# Tuning a minibinder against a putative gamma-glutamylcyclotransferase

The surface this binder covers is largely helical, with loops alongside, and mixes aromatic and aliphatic side chains with charged ones. It belongs to a putative gamma-glutamylcyclotransferase from Microbacteriaceae, and the binder is a 70-residue protein with three helices.

Target sequence: MSRWAHDDQRPLFAYGSLQFPMVHNAVLGRRAEIVRAQVSDWVPVRLSNRPFPALVSRSGAVTEGILFLDLSVDERSAMDEFEGPFYDLVGVRTIEGVDAVTYAANTTAPLSHVDEDHTRLVKWSPETFIRGDLPDYESRLVSWLAS

Starting binder: MEFSPEEQAILDAAIKLLRFIMRRGASEEQIRNVIMEALPMFAEASGDNEEEIREFRRRLLAVVEEERQQ

The predicted pose of the binder on its target:
Amino acid sequence: MSRWAHDDQRPLFAYGSLQFPMVHNAVLGRRAEIVRAQVSDWVPVRLSNRPFPALVSRSGAVTEGILFLDLSVDERSAMDEFEGPFYDLVGVRTIEGVDAVTYAANTTAPLSHVDEDHTRLVKWSPETFIRGDLPDYESRLVSWLAS
Amino acid sequence: MEFSPEEQAILDAAIKLLRFIMRRGASEEQIRNVIMEALPMFAEASGDNEEEIREFRRRLLAVVEEERQQ
């Protein structure tokens, strides 16, 4: 069941696991073109009993993430299936001035009071993997596994 | 074993991804690639804690086996 409006062509703003190239490349079946972006008045909150973030309205907050610019209809359907049932697709405007959509907490989401450190996930930046430094990536991978 | 919030987020993202691709017919190579890409992310979050890294791998492999039974 698609959450995307009929004819929707707006970019998707992602603030959680879809920021990882490992995740979005596998969901889309291709290397995605992304742009860094920020939304105001939204904050990621941890779901109870699940360590997934969900975006909720919060005056004064700023959340960093990425935009997926050119998703096909089939790719939008894959994103819907990947995200699952705790999110609705809502309109947002980025600080950079882009009209986008994002998966925000819906009424069934079991929200938690404990803030999720969403910033730490951004430190594993998709930008490093997008640059395609394959020999450098393999060296870092070996170092991580050995340490 | 209990993981930190960051460790748990990486684990749950990897599990969610594995289930998603396997239900869509992922090859063994695609499954292996997800696990191999998730390991360094988890390792850094764990501070290279070998016991936690082994448990992370074990849980991912358990999910793969569970999905094969589906």
């Amino acid at each position: 069941m698609s959450r995307w409006a009929h004819d929707d062509q707006r970019p998707l703003f992602a603030y959680g696991s879809l920021q990882f190239p490992m995740v979005h490349n596998a969901v889309l079946g291709r290397r995605a073109e992304i742009v860094r972006a920020q939304v105001s008045d939204w904050v990621p909150v941890r779901l109870s009993n699940r360590p997934f973030p969900a975006l909720v309205s919060r005056s004064g907050a700023v959340t960093e993430g990425i935009l997926f610019l050119d998703l096909s209809v089939d790719e939008r359907s894959a994103m819907d299936e990947f995200e699952g049932p705790f999110y609705d697709l809502v309109g947002v405007r980025t600080i950079e001035g882009v009209d986008a959509v994002t998966y925000a907490a819906n009424t069934t989401a079991p929200l938690s009071h404990v803030d999720e450190d969403h910033t730490r996930l951004v430190k594993w930046s998709p930008e490093t993997f997008i640059r395609g430094d394959l020999p450098d990536y393999e060296s870092r991978l070996v170092s991580w596994l050995a340490s | 074993m209990e993981f930190s919030p960051e460790e748990q987020a990486i684990l749950d993202a990897a599990i969610k991804l594995l289930r998603f691709i396997m239900r869509r017919g992922a090859s063994e190579e695609q499954i292996r690639n997800v696990i191999m890409e998730a390991l360094p992310m988890f390792a850094e979050a764990s501070g290279d804690n070998e016991e936690e890294i082994r448990e992370f791998r074990r849980r991912l492999l358990a999910v793969v086996e569970e999905e094969r039974q589906q």

Nothing here is measured at the bench: all structures and effects on binding are computed. Each variant is built on the running best, initially the starting binder, and compared with it. Mutations always refer to the binder.

## 1. A9W

A9, in helix 1, rests against target L121. With tryptophan here, the design is predicted to bind better and becomes the running best. The ring reaches target G16, S17, F20, P51, F52, P53 and H118 as well, and the added coverage may help in this background.

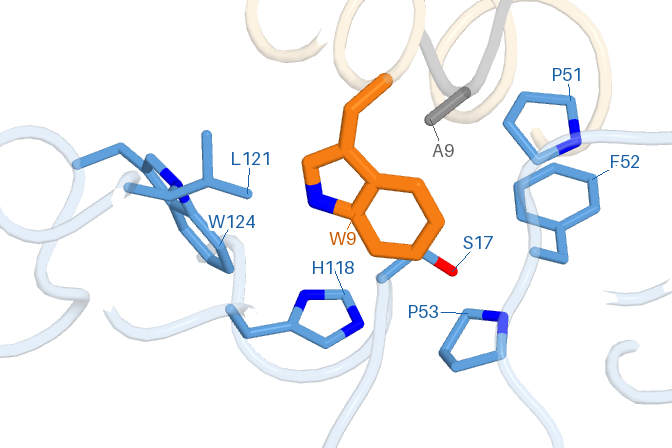
A9W among target S17, P51, F52, H118 and L121, with the old side chain gray, the new one orange and target residues blue. Dashes in these pictures mark polar contacts in a single prediction; the description keeps to bonds found in a majority of the models.

## 2. D48V

The loop residue D48 forms a salt bridge with target R140. Computed binding goes up, so the mutation is kept. Valine gives up the bridge and touches target L134, while binder P40 and E44 gain contacts with target W124. Nonpolar packing seems more useful here than the ion pair.

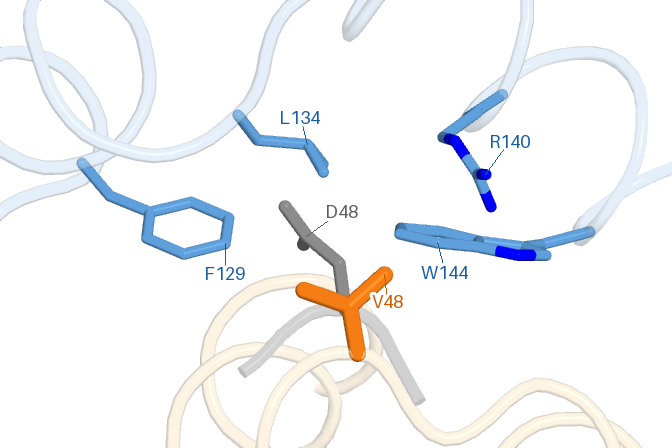
D48V with target F129, L134, R140 and W144.

## 3. E44M

E44, in helix 2, hydrogen-bonds to target W124 and lies against W124 and F129, close to the like-charged D133. The variant ranks far lower and is dropped. Methionine meets target D133 and Y137 instead. Losing the hydrogen bond and the original aromatic contacts probably outweighs any relief from repulsion.

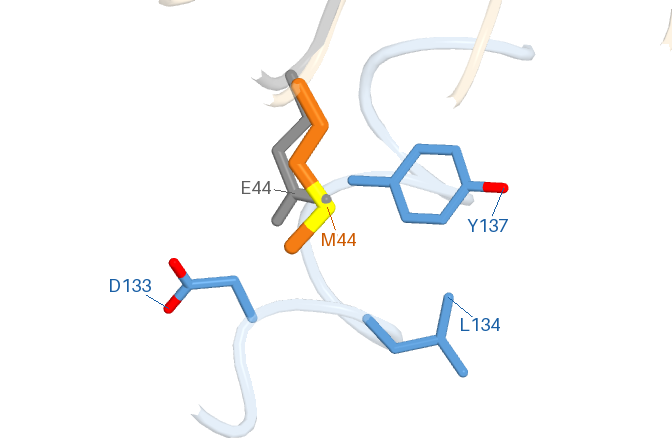
E44M near target D133, L134 and Y137, with the old binder laid onto the new pose.

## 4. E50A

In helix 3, E50 pairs with target R140 and hydrogen-bonds to W144. The alanine variant is predicted to bind more weakly and is set aside. Its methyl group only grazes target W144 and can make neither polar interaction, which likely explains the decline.

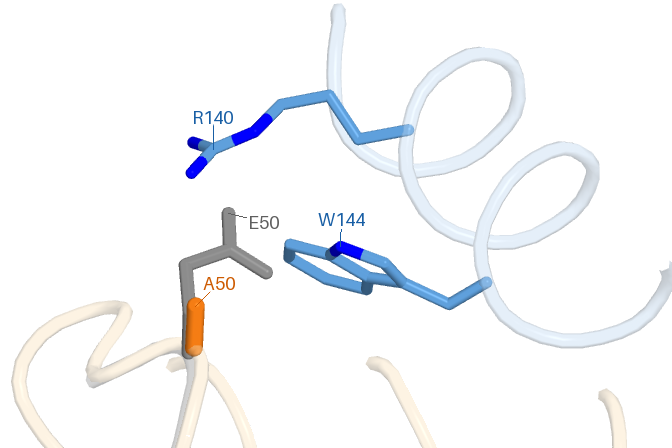
E50A with target R140 and W144.

## 5. F20L + M41Y + I53V

Binder F20 covers target V27, A78, E81 and F82. M41 touches target F20 and W124, and I53 touches target W144. The combination ranks worse and is not kept. Leucine no longer reaches target A78, tyrosine contacts M22, F129 and L134 instead, and valine stays on W144. No single mutation can be blamed.

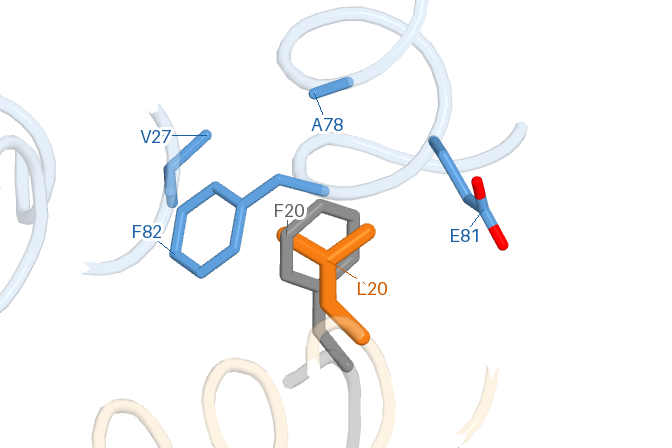
Binder F20L with target V27, A78, E81 and F82.

## 6. V48I

V48 sits against target L134. Isoleucine leaves computed binding about level, and valine stays. The longer side chain also reaches target F129, but either branched hydrophobic residue apparently serves.

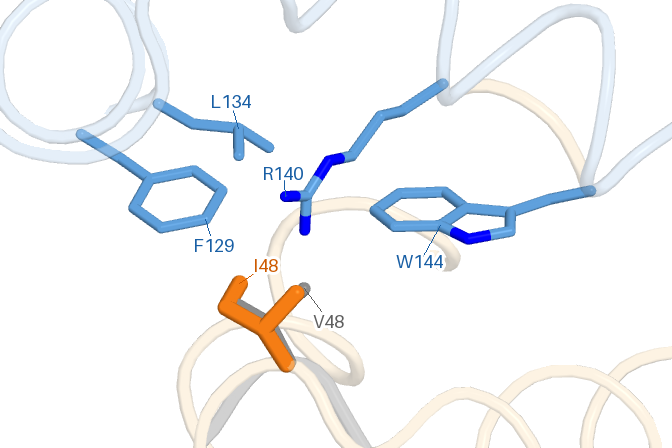
V48I with target F129, L134, R140 and W144.

## 7. R57E

R57, in helix 3, hydrogen-bonds to the backbone of target W144, L145 and S147, and leans on the last two. The variant is predicted to bind far worse and is discarded. The model cannot place it reliably, so new contacts are unknown. Glutamate cannot donate those hydrogen bonds and may be repelled by the target's C-terminal carboxylate.

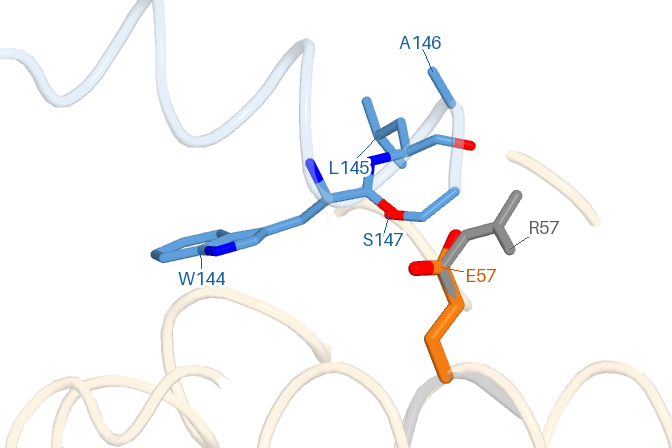
R57E near target W144, L145, A146 and S147, with the variant laid onto the earlier design's pose.

## 8. L17V

L17, in helix 1, contacts target M22, V23 and A26. This variant is predicted to bind far more tightly and takes over as the running best. Valine touches target V23 and F82, and binder A13, A14 and I21 now meet target F20, M22 and A26, respectively. The shorter side chain plausibly lets the helix sit closer.

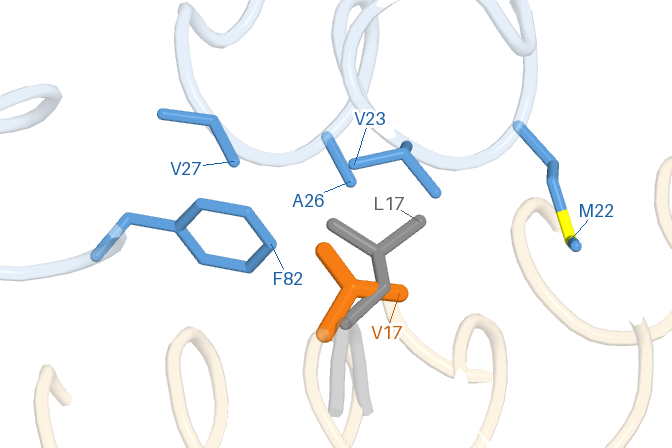
L17V with target M22, V23, A26, V27 and F82.

## 9. A13V + V17P + R57E

A13 touches target F20, V17 touches target V23 and F82, and R57 holds the target's C-terminal backbone. The trio ranks lower and is dropped. The binder shifts: positions 13 and 17 keep their partners, but E57 merely brushes target W144. R57E, unfavorable alone, is a suspect, though proline may also strain helix 1.

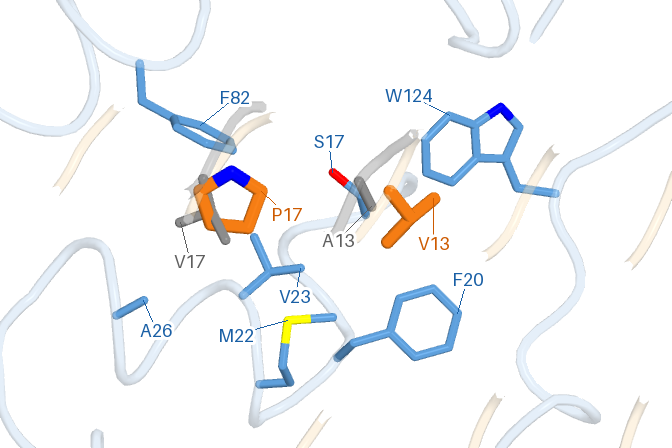
V17P and A13V with target F20, M22, V23 and F82.

## 10. W9A

W9 contacts target G16, F20, H118 and L121 and hydrogen-bonds to the backbone of P51. Returning to alanine hardly changes the ranking, and the running best keeps W9. Alanine makes only faint contact with target F20 and H118. The ring's earlier advantage apparently fades once V17 and V48 are present.

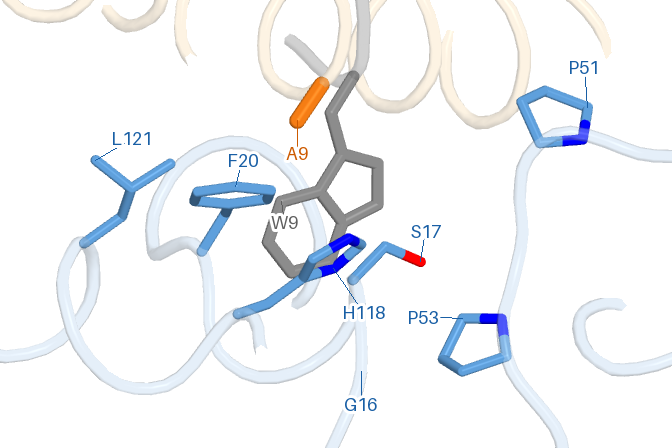
W9A with target G16, F20, P51, H118 and L121.

## 11. E50D

At this point E50 hydrogen-bonds to target W144. Aspartate is predicted to bind about as well and is not adopted. It keeps that bond and pairs with target R140, while binder L39 loses its contacts with target W144 and L145. Either acid seems adequate.

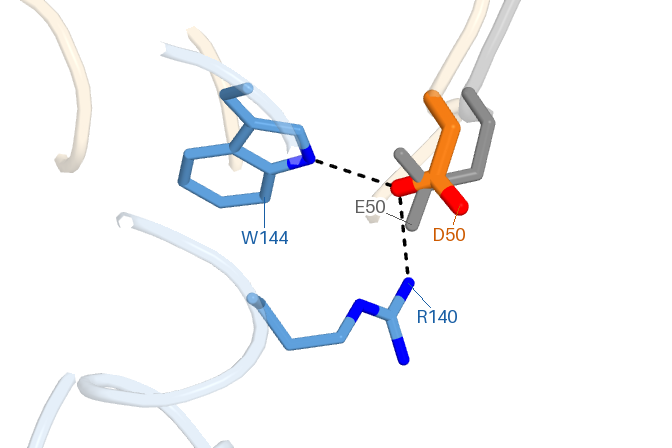
E50D with target R140 and W144.

## 12. F20A

Binder F20 still spans target V27, A78, E81 and F82. Computed binding goes down sharply, so phenylalanine stays. Alanine scarcely reaches target F82, and binder K16 loses its hydrogen bond to that residue's backbone. Removing the ring probably leaves this patch unfilled.

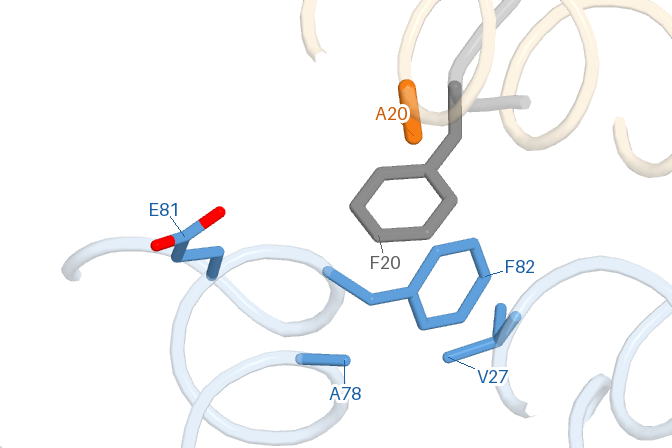
Binder F20A with target V27, A78, E81 and F82.

## 13. W9R + M41I + I53L

W9 lies against target G16, F20, H118 and L121 and bonds to the P51 backbone. M41 touches target F20, L121 and W124, and I53 touches target W144. The set ranks higher, and all three mutations enter the running best. Arginine forms a salt bridge with target E116, isoleucine retains F20 and W124, and leucine retains W144. The credit cannot be divided among them.

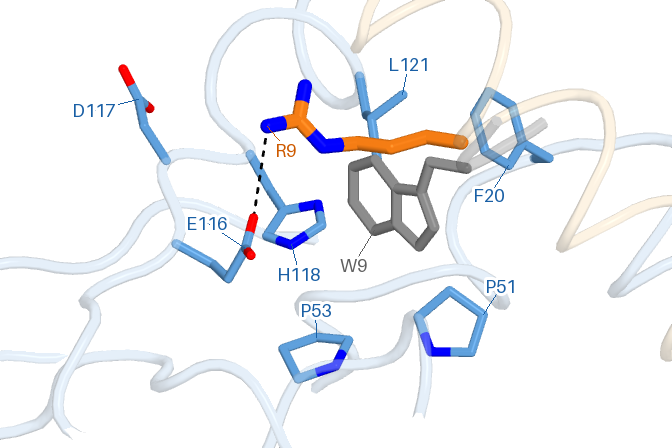
W9R with target F20, P51, E116, H118 and L121.

## 14. A13L

A13 rests on target F20. With leucine, the design is predicted to bind much more weakly and is dropped. The new side chain touches target F20, M22, V23, F52 and F129, but the pose moves, and binder E6 and R9 lose their salt bridges. Despite its many contacts, leucine probably pushes the helix out of place.

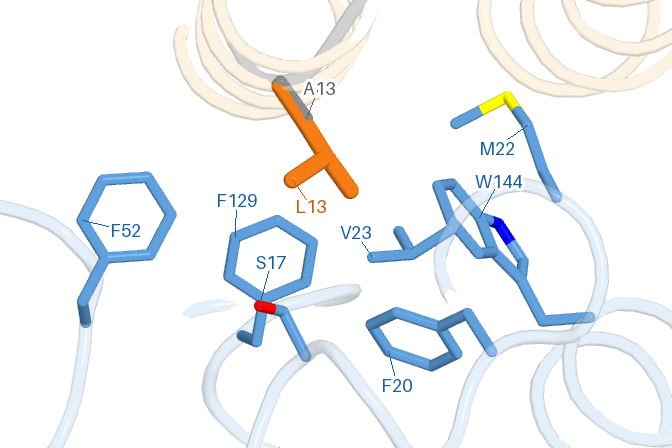
A13L with target F20, M22, V23, F52 and F129, with the old binder laid onto the new pose.

## 15. R9Q

R9 pairs with target E116. The variant ranks about the same, and arginine remains. Glutamine settles against target H118 and L121, and binder E6 loses its bridge to target R120. Neither ion pair seems essential, so R9's charge is unlikely to explain the gain in variant 13.

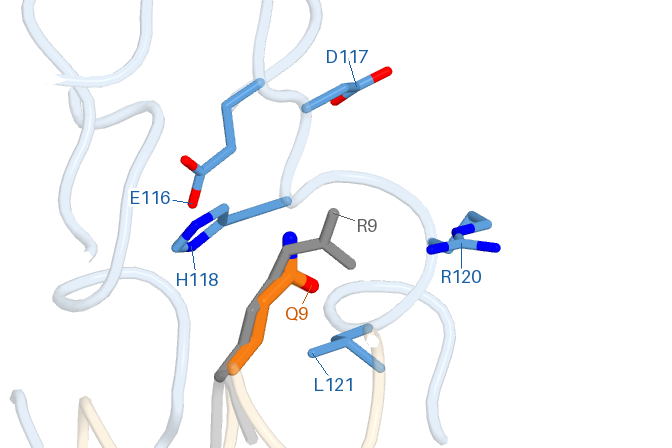
R9Q with target E116, H118, R120 and L121.

## 16. E6I + A14K + E50Q

E6 forms a salt bridge with target R120, A14 grazes target M22, and E50 lies on target W144. The combination ranks far worse and is discarded. No dependable pose emerges. Lysine might crowd the nonpolar surface around target M22, but the simultaneous loss of two acids leaves the cause open.

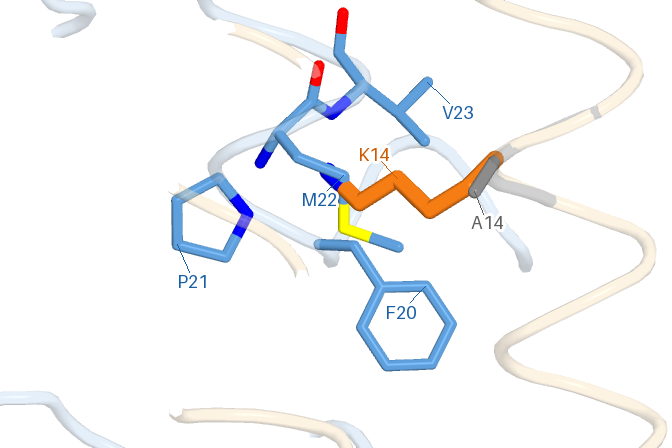
A14K near target F20, P21, M22 and V23, with the variant laid onto the earlier design's pose.

## 17. V17W

V17 nestles against target V23 and F82. Computed binding goes down steeply, and valine stays. The model finds no convincing placement for the variant. Tryptophan is probably too large for a site where even leucine ranks well below valine.

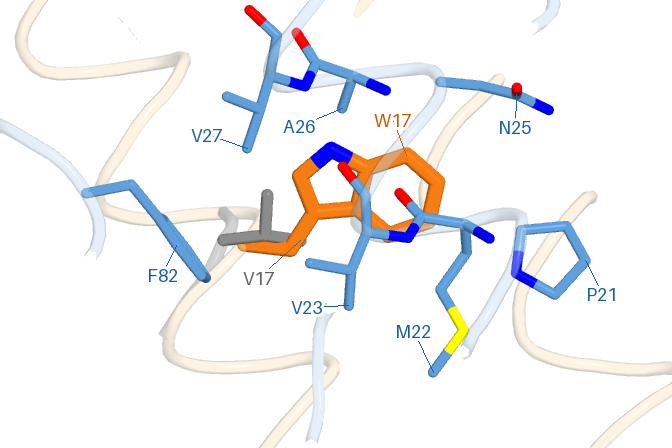
V17W near target M22, V23, A26 and F82, with the variant laid onto the earlier design's pose.

## 18. R24L + I35T + R54K

R24 pairs with target E81, I35 has no persistent target contact, and R54 lies against target W144. This variant is predicted to bind far worse and is not kept. Its pose is uncertain. Leucine cannot form the salt bridge, and threonine might weaken the binder's own fold, but neither effect is isolated.

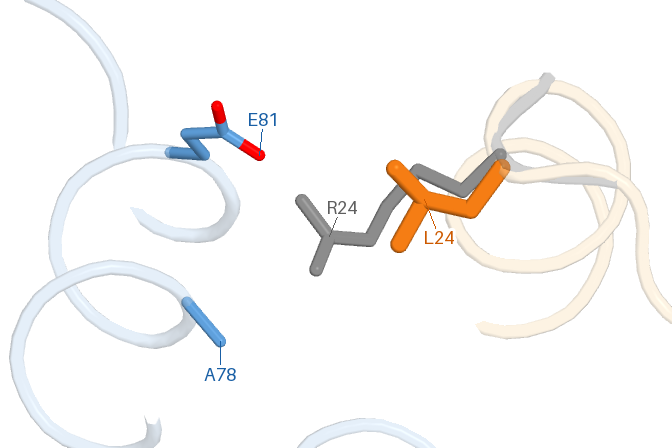
R24L near target A78 and E81, with the variant laid onto the earlier design's pose.

## What this target wants from a binder

The overall best is variant 13, which differs from the start by A9R + L17V + M41I + D48V + I53L. It ranks far higher than the starting binder, and its modelled interface is confident.

Final binder: MEFSPEEQRILDAAIKVLRFIMRRGASEEQIRNVIMEALPIFAEASGVNEEELREFRRRLLAVVEEERQQ

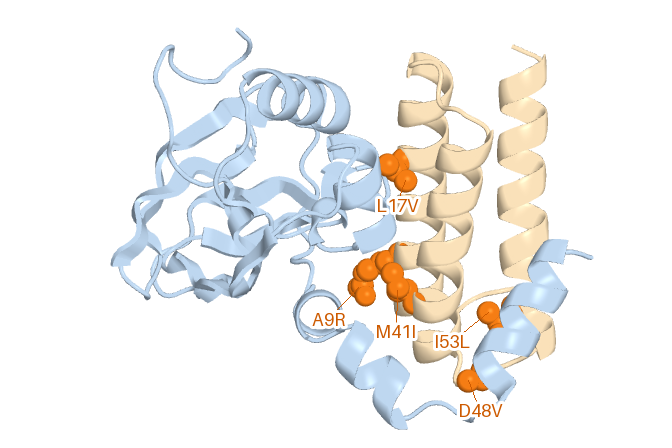
The final complex, with the target pale blue, the binder pale orange and side chains that differ from the start as orange spheres.

Along binder helix 1, the predictions favor a close fit: alanine at 13 against target F20, valine at 17 against target V23 and F82, and phenylalanine at 20 over target V27, A78, E81 and F82. Binder position 9 is permissive in the later designs.

Farther along the binder, they favor glutamate at 44 beside target W124 and F129, valine or isoleucine at 48, either acid at 50 near target R140 and W144, and arginine at 57 by the target's C-terminal end. Binder I41 and L53 arrive only as part of a group, so their individual value is unknown.

The predictions argue against adding bulk at binder positions 13 and 17, trimming 20 or 50 to alanine, placing methionine at 44 and reversing the charge at 57. A side chain that lets its neighbors settle can be worth more than one that makes many contacts itself.